# Side-chain replacements in a minibinder against a response regulator

A loop proline, flanked by lysine and isoleucine, marked the site on this two-component response regulator from Hyphomicrobiales. All structures and outcomes here were computed, and none was checked by experiment.

Target: MTGRAGRDIVSLDGLDVAIVEDDAGVRIAYGDLISSYGLETSLFASAEEFLNSDESIHCKCLILDQRLPGLMGTELQSILLEKAPTMPIIFVTSQNDQATMKRAIGNGARYFLVKPIEERELMHSVFSVIGALHLFPED

Starting 68-residue binder: PDRRERRRRLRRYLRYKLYLEQYLAAYRRAREAAASGASPPAPGPAPASPEEIERIRRLSERYARELA

Backbone model:
Amino acid sequence: MTGRAGRDIVSLDGLDVAIVEDDAGVRIAYGDLISSYGLETSLFASAEEFLNSDESIHCKCLILDQRLPGLMGTELQSILLEKAPTMPIIFVTSQNDQATMKRAIGNGARYFLVKPIEERELMHSVFSVIGALHLFPED
Amino acid sequence: PDRRERRRRLRRYLRYKLYLEQYLAAYRRAREAAASGASPPAPGPAPASPEEIERIRRLSERYARELA
């Protein structure tokens, strides 16, 4: 009975969160935190790796760092506008750059978050994006 | 501790780890920029003392072992 441990009233089936982040420590920390809420995660070190995956077509939430080797976050977003135009994107950046923010939001990003991102801010954004904010734990 | 309490402890720890890793990544980038003579990006706010950072690291390793 695997559902008794705080997930007995919450169904998160098929709720995949993809993370594109080139720093291994940050990438793993995202995955561990998000997984602790019962969500499935897929981790990618680059935009190209993500694009070559099935997640680029059907993930329910994409956490996307702006600064990446190769294709930058806004460049990946532009490709996804054609390939998966309804994919909800949470943009993440270490720099509060107004031009990047305007481009990301103008192309439909749901959130634009500036590092260091705190747990509450990140998880609120994730649960909002996947349409499950009513299930967001209050504790 | 029961399962609910272990989960709460784990999340508290994972929250600290996420903050720490973001700080370390920014610090590494600032050091790399300075070493190459480039204008370094503005670092994020410093998260904690060196002692607190090391304590978080040790807790991270312990809880990761408990989840494996």
């Amino acid at each position: 009975m695997t559902g008794r441990a705080g997930r007995d009233i919450v169904s998160l089936d098929g709720l995949d969160v993809a993370i594109v982040e080139d720093d291994a420590g940050v990438r793993i920390a995202y995955g561990d935190l998000i997984s602790s809420y019962g969500l499935e995660t897929s981790l990618f070190a680059s935009a190209e790796e993500f694009l070559n995956s099935d997640e680029s077509i059907h993930c329910k939430c994409l956490i996307l760092d702006q600064r990446l080797p190769g294709l930058m976050g806004t460049e990946l977003q532009s490709i996804l506008l054609e390939k998966a135009p309804t994919m909800p994107i949470i943009f993440v950046t270490s720099q509060n750059d107004q031009a990047t923010m305007k481009r990301a939001i103008g192309n439909g990003a749901r959130y634009f978050l500036v590092k260091p991102i705190e747990e509450r801010e990140l998880m609120h954004s994730v649960f909002s994006v996947i349409g499950a904010l009513h299930l967001f734990p209050e504790d | 501790p029961d399962r609910r309490e272990r989960r709460r402890r784990l999340r508290r720890y994972l929250r600290y780890k996420l903050y720490l890793e973001q700080y370390l990544a920014a610090y590494r980038r600032a050091r790399e920029a300075a070493a190459s003579g480039a204008s370094p990006p503005a670092p994020g706010p410093a998260p904690a003392s060196p002692e607190e950072i090391e304590r978080i690291r040790r807790l991270s390793e312990r809880y990761a072992r408990e989840l494996a």

The binder's first helix formed the starting interface, reaching that proline, target P116, through Y19 and Q22. Each trial was compared with the parent sequence, the best design so far, and only improvements were carried forward.

## Trial 1: R3→E/L18→I/Y19→D/Q22→L

The complex bearing these replacements was predicted to be far looser than with the parent sequence. Binder L22 lost glutamine's hydrogen bond to the target's I117 backbone, D19 left target P116, and the pose shifted. Leucine's side chain cannot form that bond, which may explain part of the loss.

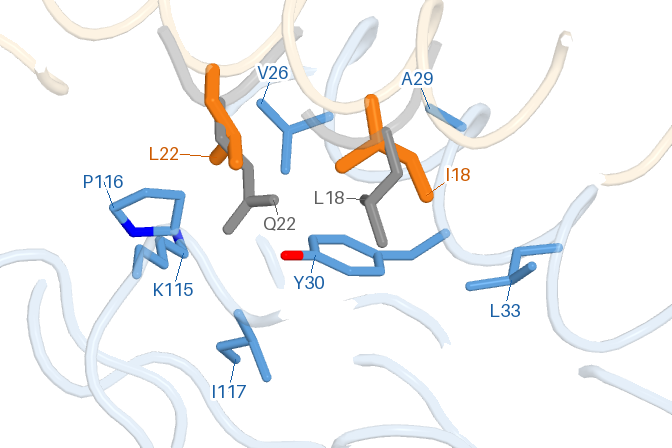
Q22→L and L18→I (old side chains gray, new orange) beside target Y30, P116 and I117 (blue). Each close-up shows one of several predicted models, with close polar atoms joined by dashes; the text counts only contacts that most of the models share.

## Trial 2: R15→E/E21→L

This variant's modelled grip loosened sharply, and it could not be placed reliably. Binder R15 had formed a salt bridge with target E119, so glutamate plausibly turned attraction into repulsion. The effect of L21, where glutamate had met target G25, V26 and A29, could not be separated.

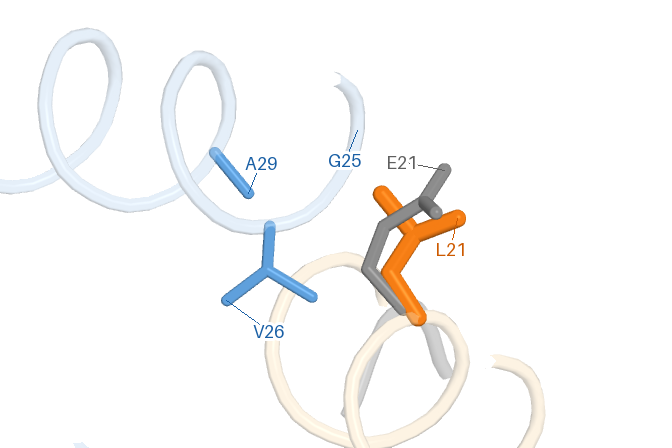
E21→L near target G25, V26 and A29.

## Trial 3: R3→M/R7→V/R11→K/Q22→H

With these replacements, the binder was expected to bind far less avidly. No dependable arrangement emerged. Binder R11 and Q22 had hydrogen-bonded to the target backbone at S36 and I117, and lysine and histidine, though polar, may have lacked the geometry to substitute.

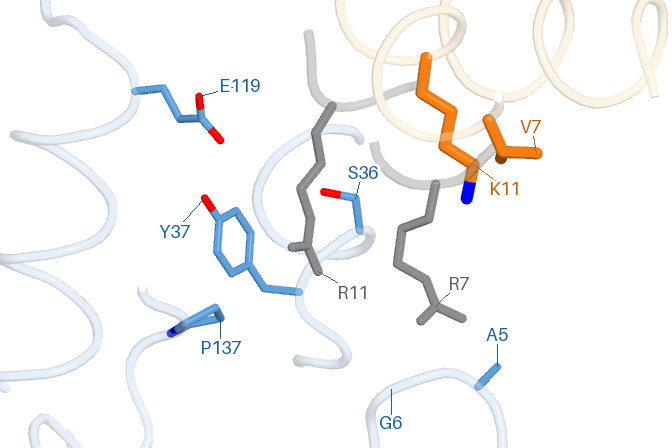
R11→K and R7→V, overlaid on the earlier pose, near target S36 and Y37.

## Trial 4: R15→H/Q22→Y/R29→E/P41→G

Taking on these replacements brought a large predicted loss of binding and left the binder's placement uncertain. They removed the side chains that had formed salt bridges with target E119 and D22 and a hydrogen bond with I117. Any of these could have mattered.

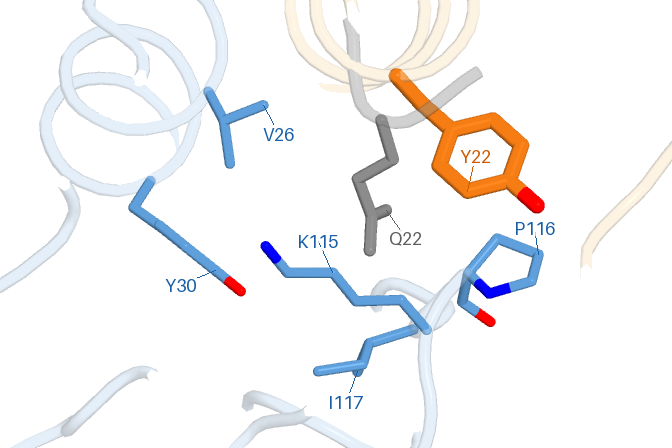
Q22→Y, overlaid on the earlier pose, near target V26, P116 and I117.

## Trial 5: R3→E/Y19→L/Q22→R/R29→N

The computed complex was about as tight as with the parent sequence. The pose differed, however: binder E3 met target S36, N29 hydrogen-bonded to target Q95, and L19 stayed against target P116, which R22 only grazed. The new contacts may have offset those lost.

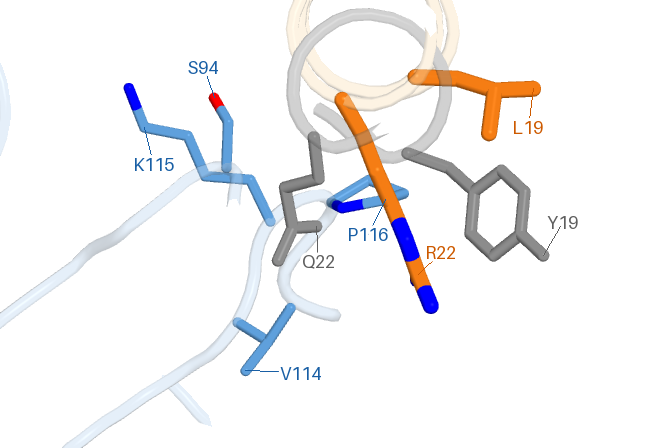
Q22→R and Y19→L near target K115 and P116, with the old binder overlaid on the new pose.

## Trial 6: R11→F/K17→R/R29→A/P41→L

The predicted grip weakened greatly, and no trustworthy pose remained. Phenylalanine could not reproduce binder R11's hydrogen bond to target S36, nor alanine R29's salt bridge to target D22, suggesting a cost for removing these polar links.

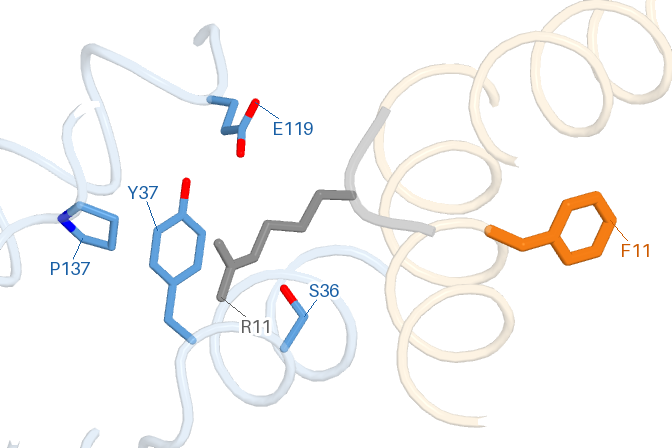
R11→F, overlaid on the earlier pose, near target S36 and Y37.

## Trial 7: E21→A/P45→F

With this pair, the binder was predicted to bind more avidly, and the variant became the parent sequence. Binder A21 kept contact with target G25 and V26 while removing a negative charge near target D23. In the binder's loop, F45 settled against target S94, K115 and P116, where proline had made no lasting contact. Binder Y19 also gained a hydrogen bond to target E118. Reduced repulsion, added aromatic packing or both probably helped.

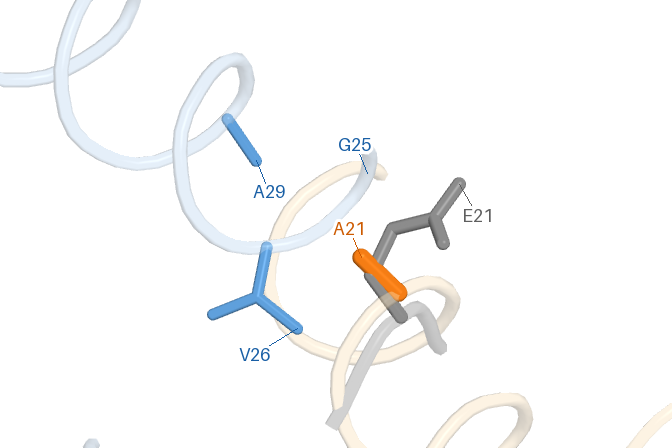
E21→A beside target G25, V26 and A29.

## Trial 8: R8→Q/R11→I/L14→V/G44→K

Adopting this set caused a large loss of modelled binding. Binder I11 lost the hydrogen bond to target S36 and only brushed Y37, while binder Y19 let go of target E118. The smaller V14 still met target D32 and L33. New contacts from K44 around target Q95 evidently did not compensate.

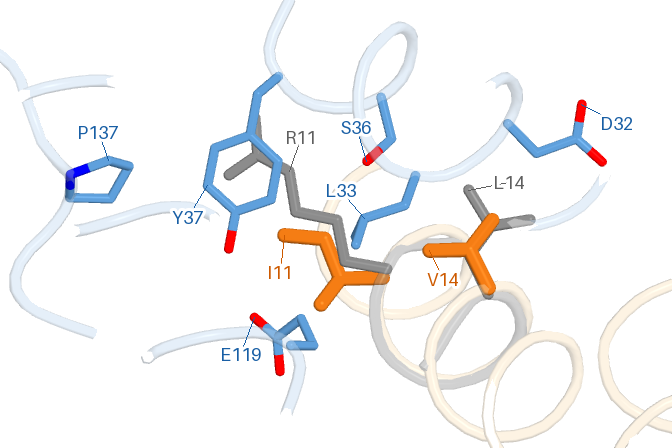
L14→V and R11→I near target D32, L33, S36 and Y37.

## Trial 9: L10→F/L18→I

The resulting complex was predicted to be much looser. Binder F10, like leucine, only skimmed target S36. Binder I18 traded target Y30 for L33 and E119, and binder R15 lost its salt bridge to E119. Branching closer to the backbone may have made isoleucine a poor fit here.

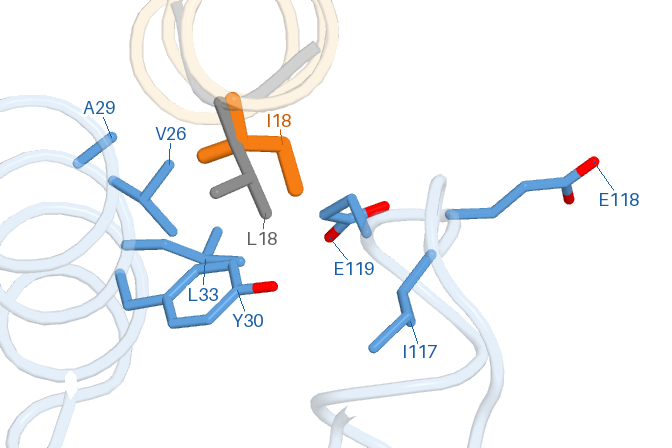
L18→I among target A29, Y30, L33 and E119.

## Trial 10: R3→H/R4→Y/R15→I/F45→Y

This variant's computed grip loosened. Binder I15 still touched target E119 but could not pair with its charge, and Y45 lost target S94. The links from binder Y19 to target E118 and from R29 to target D22 also disappeared. These losses apparently outweighed an added hydrogen bond from binder R11 to target S36.

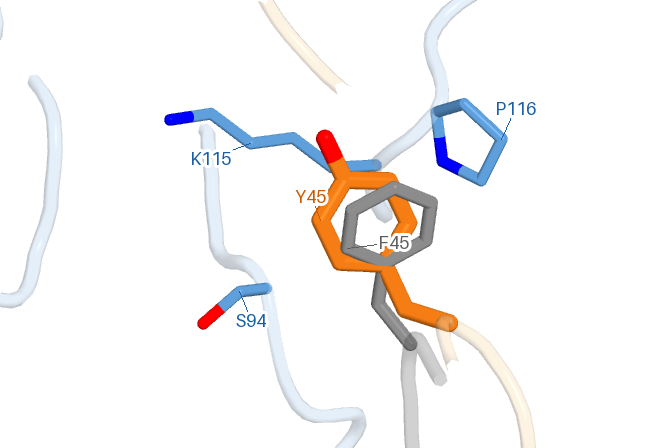
F45→Y beside target S94, K115 and P116.

## Trial 11: L14→Y/A21→T/Y23→M/F45→I

With these replacements, much less avid binding was predicted. Binder I45 kept target K115 but lost S94 and P116, suggesting that it covered this patch less well than a ring. The replacements in the helix kept their partners, although binder Y19 lost target E118.

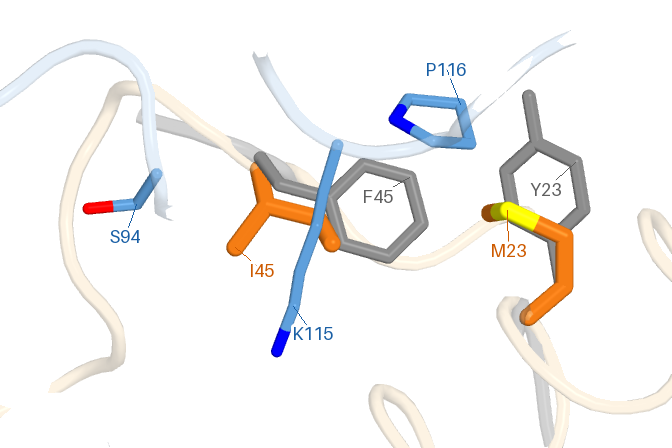
F45→I and Y23→M near target S94, K115 and P116.

## Trial 12: K17→R/A21→Q/R28→E/S49→T

Taking on this set left expected binding essentially unchanged. Binder R17 preserved the salt bridge to target D32, and neutral Q21 still lay against target G25 and V26. Binder E28 gave up the bridge to target D23, which seemed dispensable in this combination.

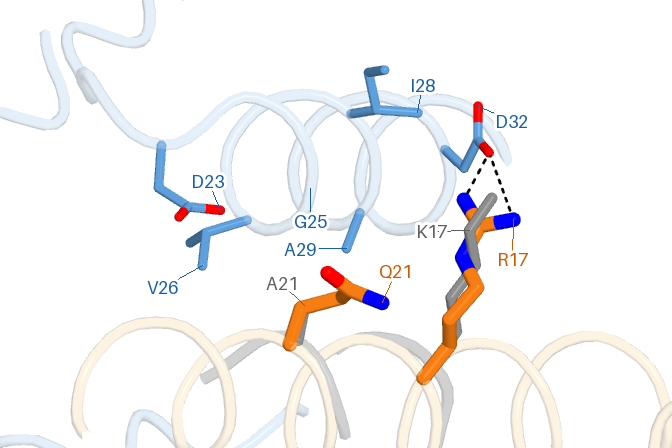
A21→Q and K17→R near target G25, V26 and D32.

## Trial 13: Y19→L/R31→E/S49→T/S60→T

The modelled complex was tighter, and this variant became the parent sequence. Binder L19 only grazed target P116 and E118, giving up tyrosine's hydrogen bond, and the other replaced positions had no persistent target contact. The contacts did not explain the gain.

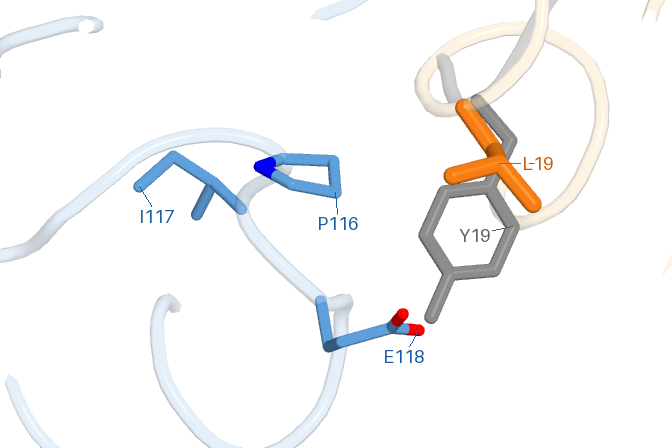
Y19→L near target P116, I117 and E118.

## Trial 14: A33→I/L59→E

The predicted grip neither tightened nor loosened. Both binder positions, one in each helix, stayed off the interface. Binder R29 lost its salt bridge to target D22 without apparent cost.

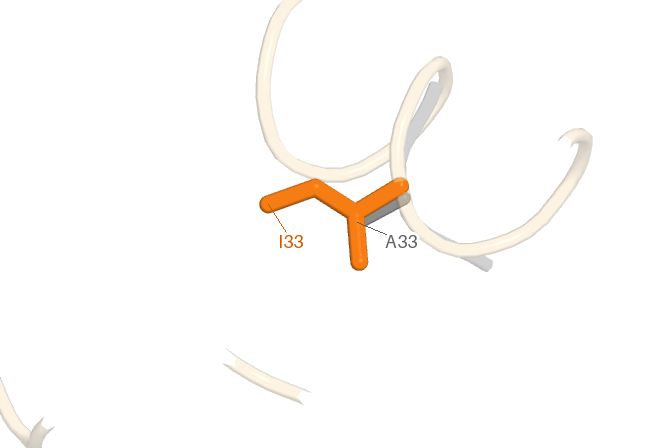
A33→I, with no target residue close enough to show.

## Trial 15: R11→I/Q22→I/Y23→V/R29→K

With these replacements, the binder was expected to bind less avidly. The isoleucines retained some packing but lost the hydrogen bonds to the target backbone at S36 and I117, a plausible cause. Binder F45 also slipped off target K115 and P116, although K29 kept the bridge to target D22 and R7 picked up the S36 backbone.

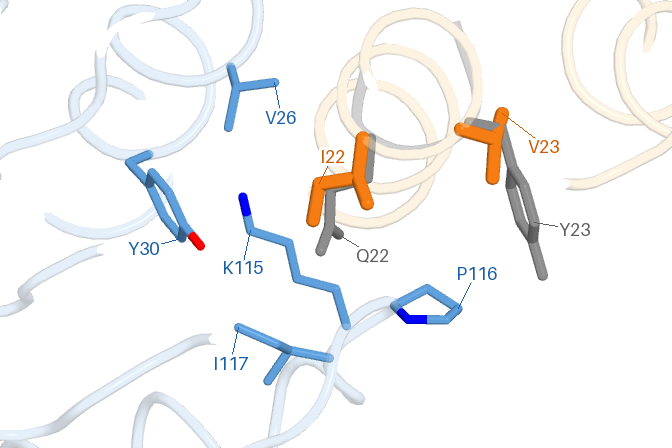
Q22→I and Y23→V near target V26, P116 and I117.

## Trial 16: A33→I/A38→L

Adopting this pair made no appreciable difference to computed binding. Neither larger side chain engaged the target, and binder R29 again parted from target D22 with no evident penalty.

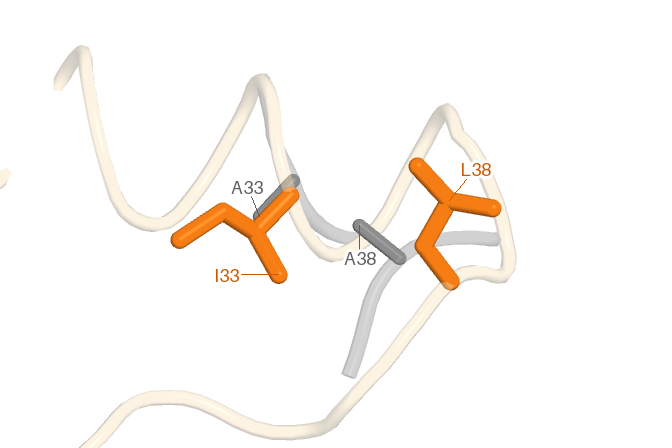
A33→I and A38→L, with no target residue within drawing range.

## Trial 17: L19→W/A21→V/R29→E/A42→Y

This complex was predicted to be looser than with the parent sequence. Binder E29 switched its salt bridge from target D22 to R67, and Y42 met target S94 instead of Q95. Binder L18 lost packing against target A29, as did Q22 against target V26 and I117, perhaps because bulkier neighbours disturbed the helix's seating.

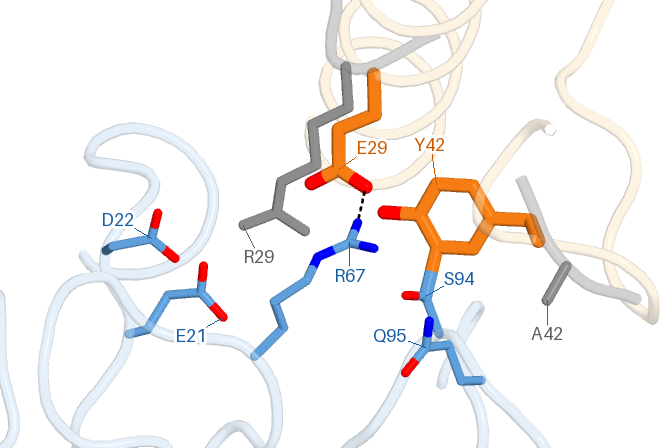
R29→E and A42→Y near target D22, R67, S94 and Q95.

## Trial 18: K17→Y/Y23→E

The modelled grip slackened greatly. Binder Y17 rested on target I28 and A29 instead of pairing with D32, and E23 lost a light touch on target P116. The pose shifted and binder F45 left target S94 and K115, so the salt bridge may have helped hold the binder in register.

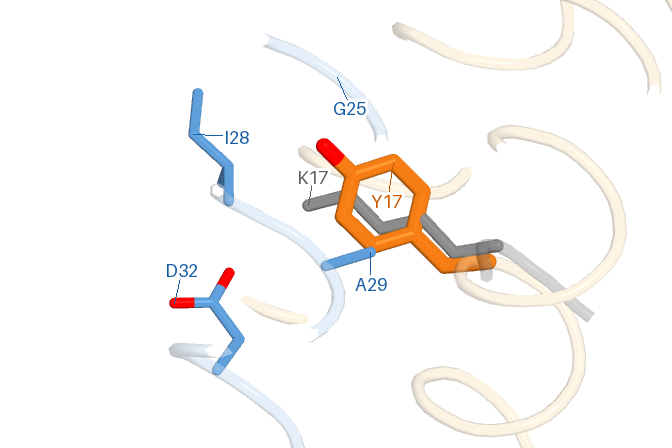
K17→Y near target I28, A29 and D32.

## The final design and what the target favored

The best design came from trial 13 and was predicted to bind far better than the start. It carried Y19→L/E21→A/R31→E/P45→F/S49→T/S60→T.

Final binder: PDRRERRRRLRRYLRYKLLLAQYLAAYRRAEEAAASGASPPAPGFAPATPEEIERIRRLTERYARELA

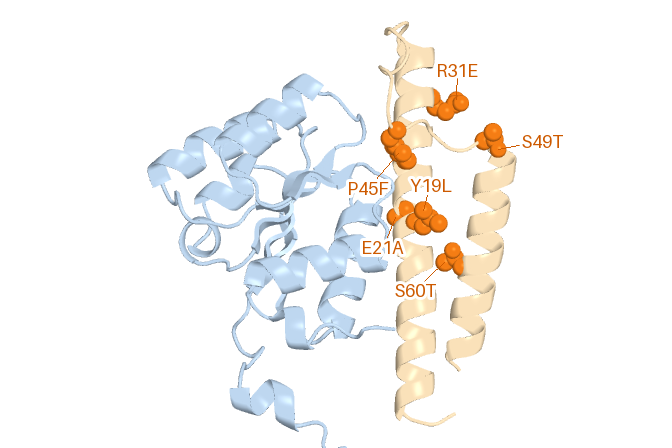
The final complex, with the target pale blue, the binder pale orange and side chains changed from the start as orange spheres.

Because replacements always came in groups, preferences at single positions remained inferences. The predictions favored a helix with L14 and L18 against target A29, Y30 and L33, flanked by positive charges at binder positions 15 and 17 for target E119 and D32. In this pose they also favored binder R11 and Q22 for hydrogen bonds to the target backbone, an uncharged residue such as alanine at 21, and a loop phenylalanine at 45 over target S94, K115 and P116.

The salt bridges from binder positions 28 and 29 appeared more negotiable, and added hydrophobic bulk at 33 and 38 brought nothing. The predictions argued against removing the binder's positive charge at 15 or 17, placing isoleucine at 18 or 45, and putting nonpolar side chains at 11 or 22.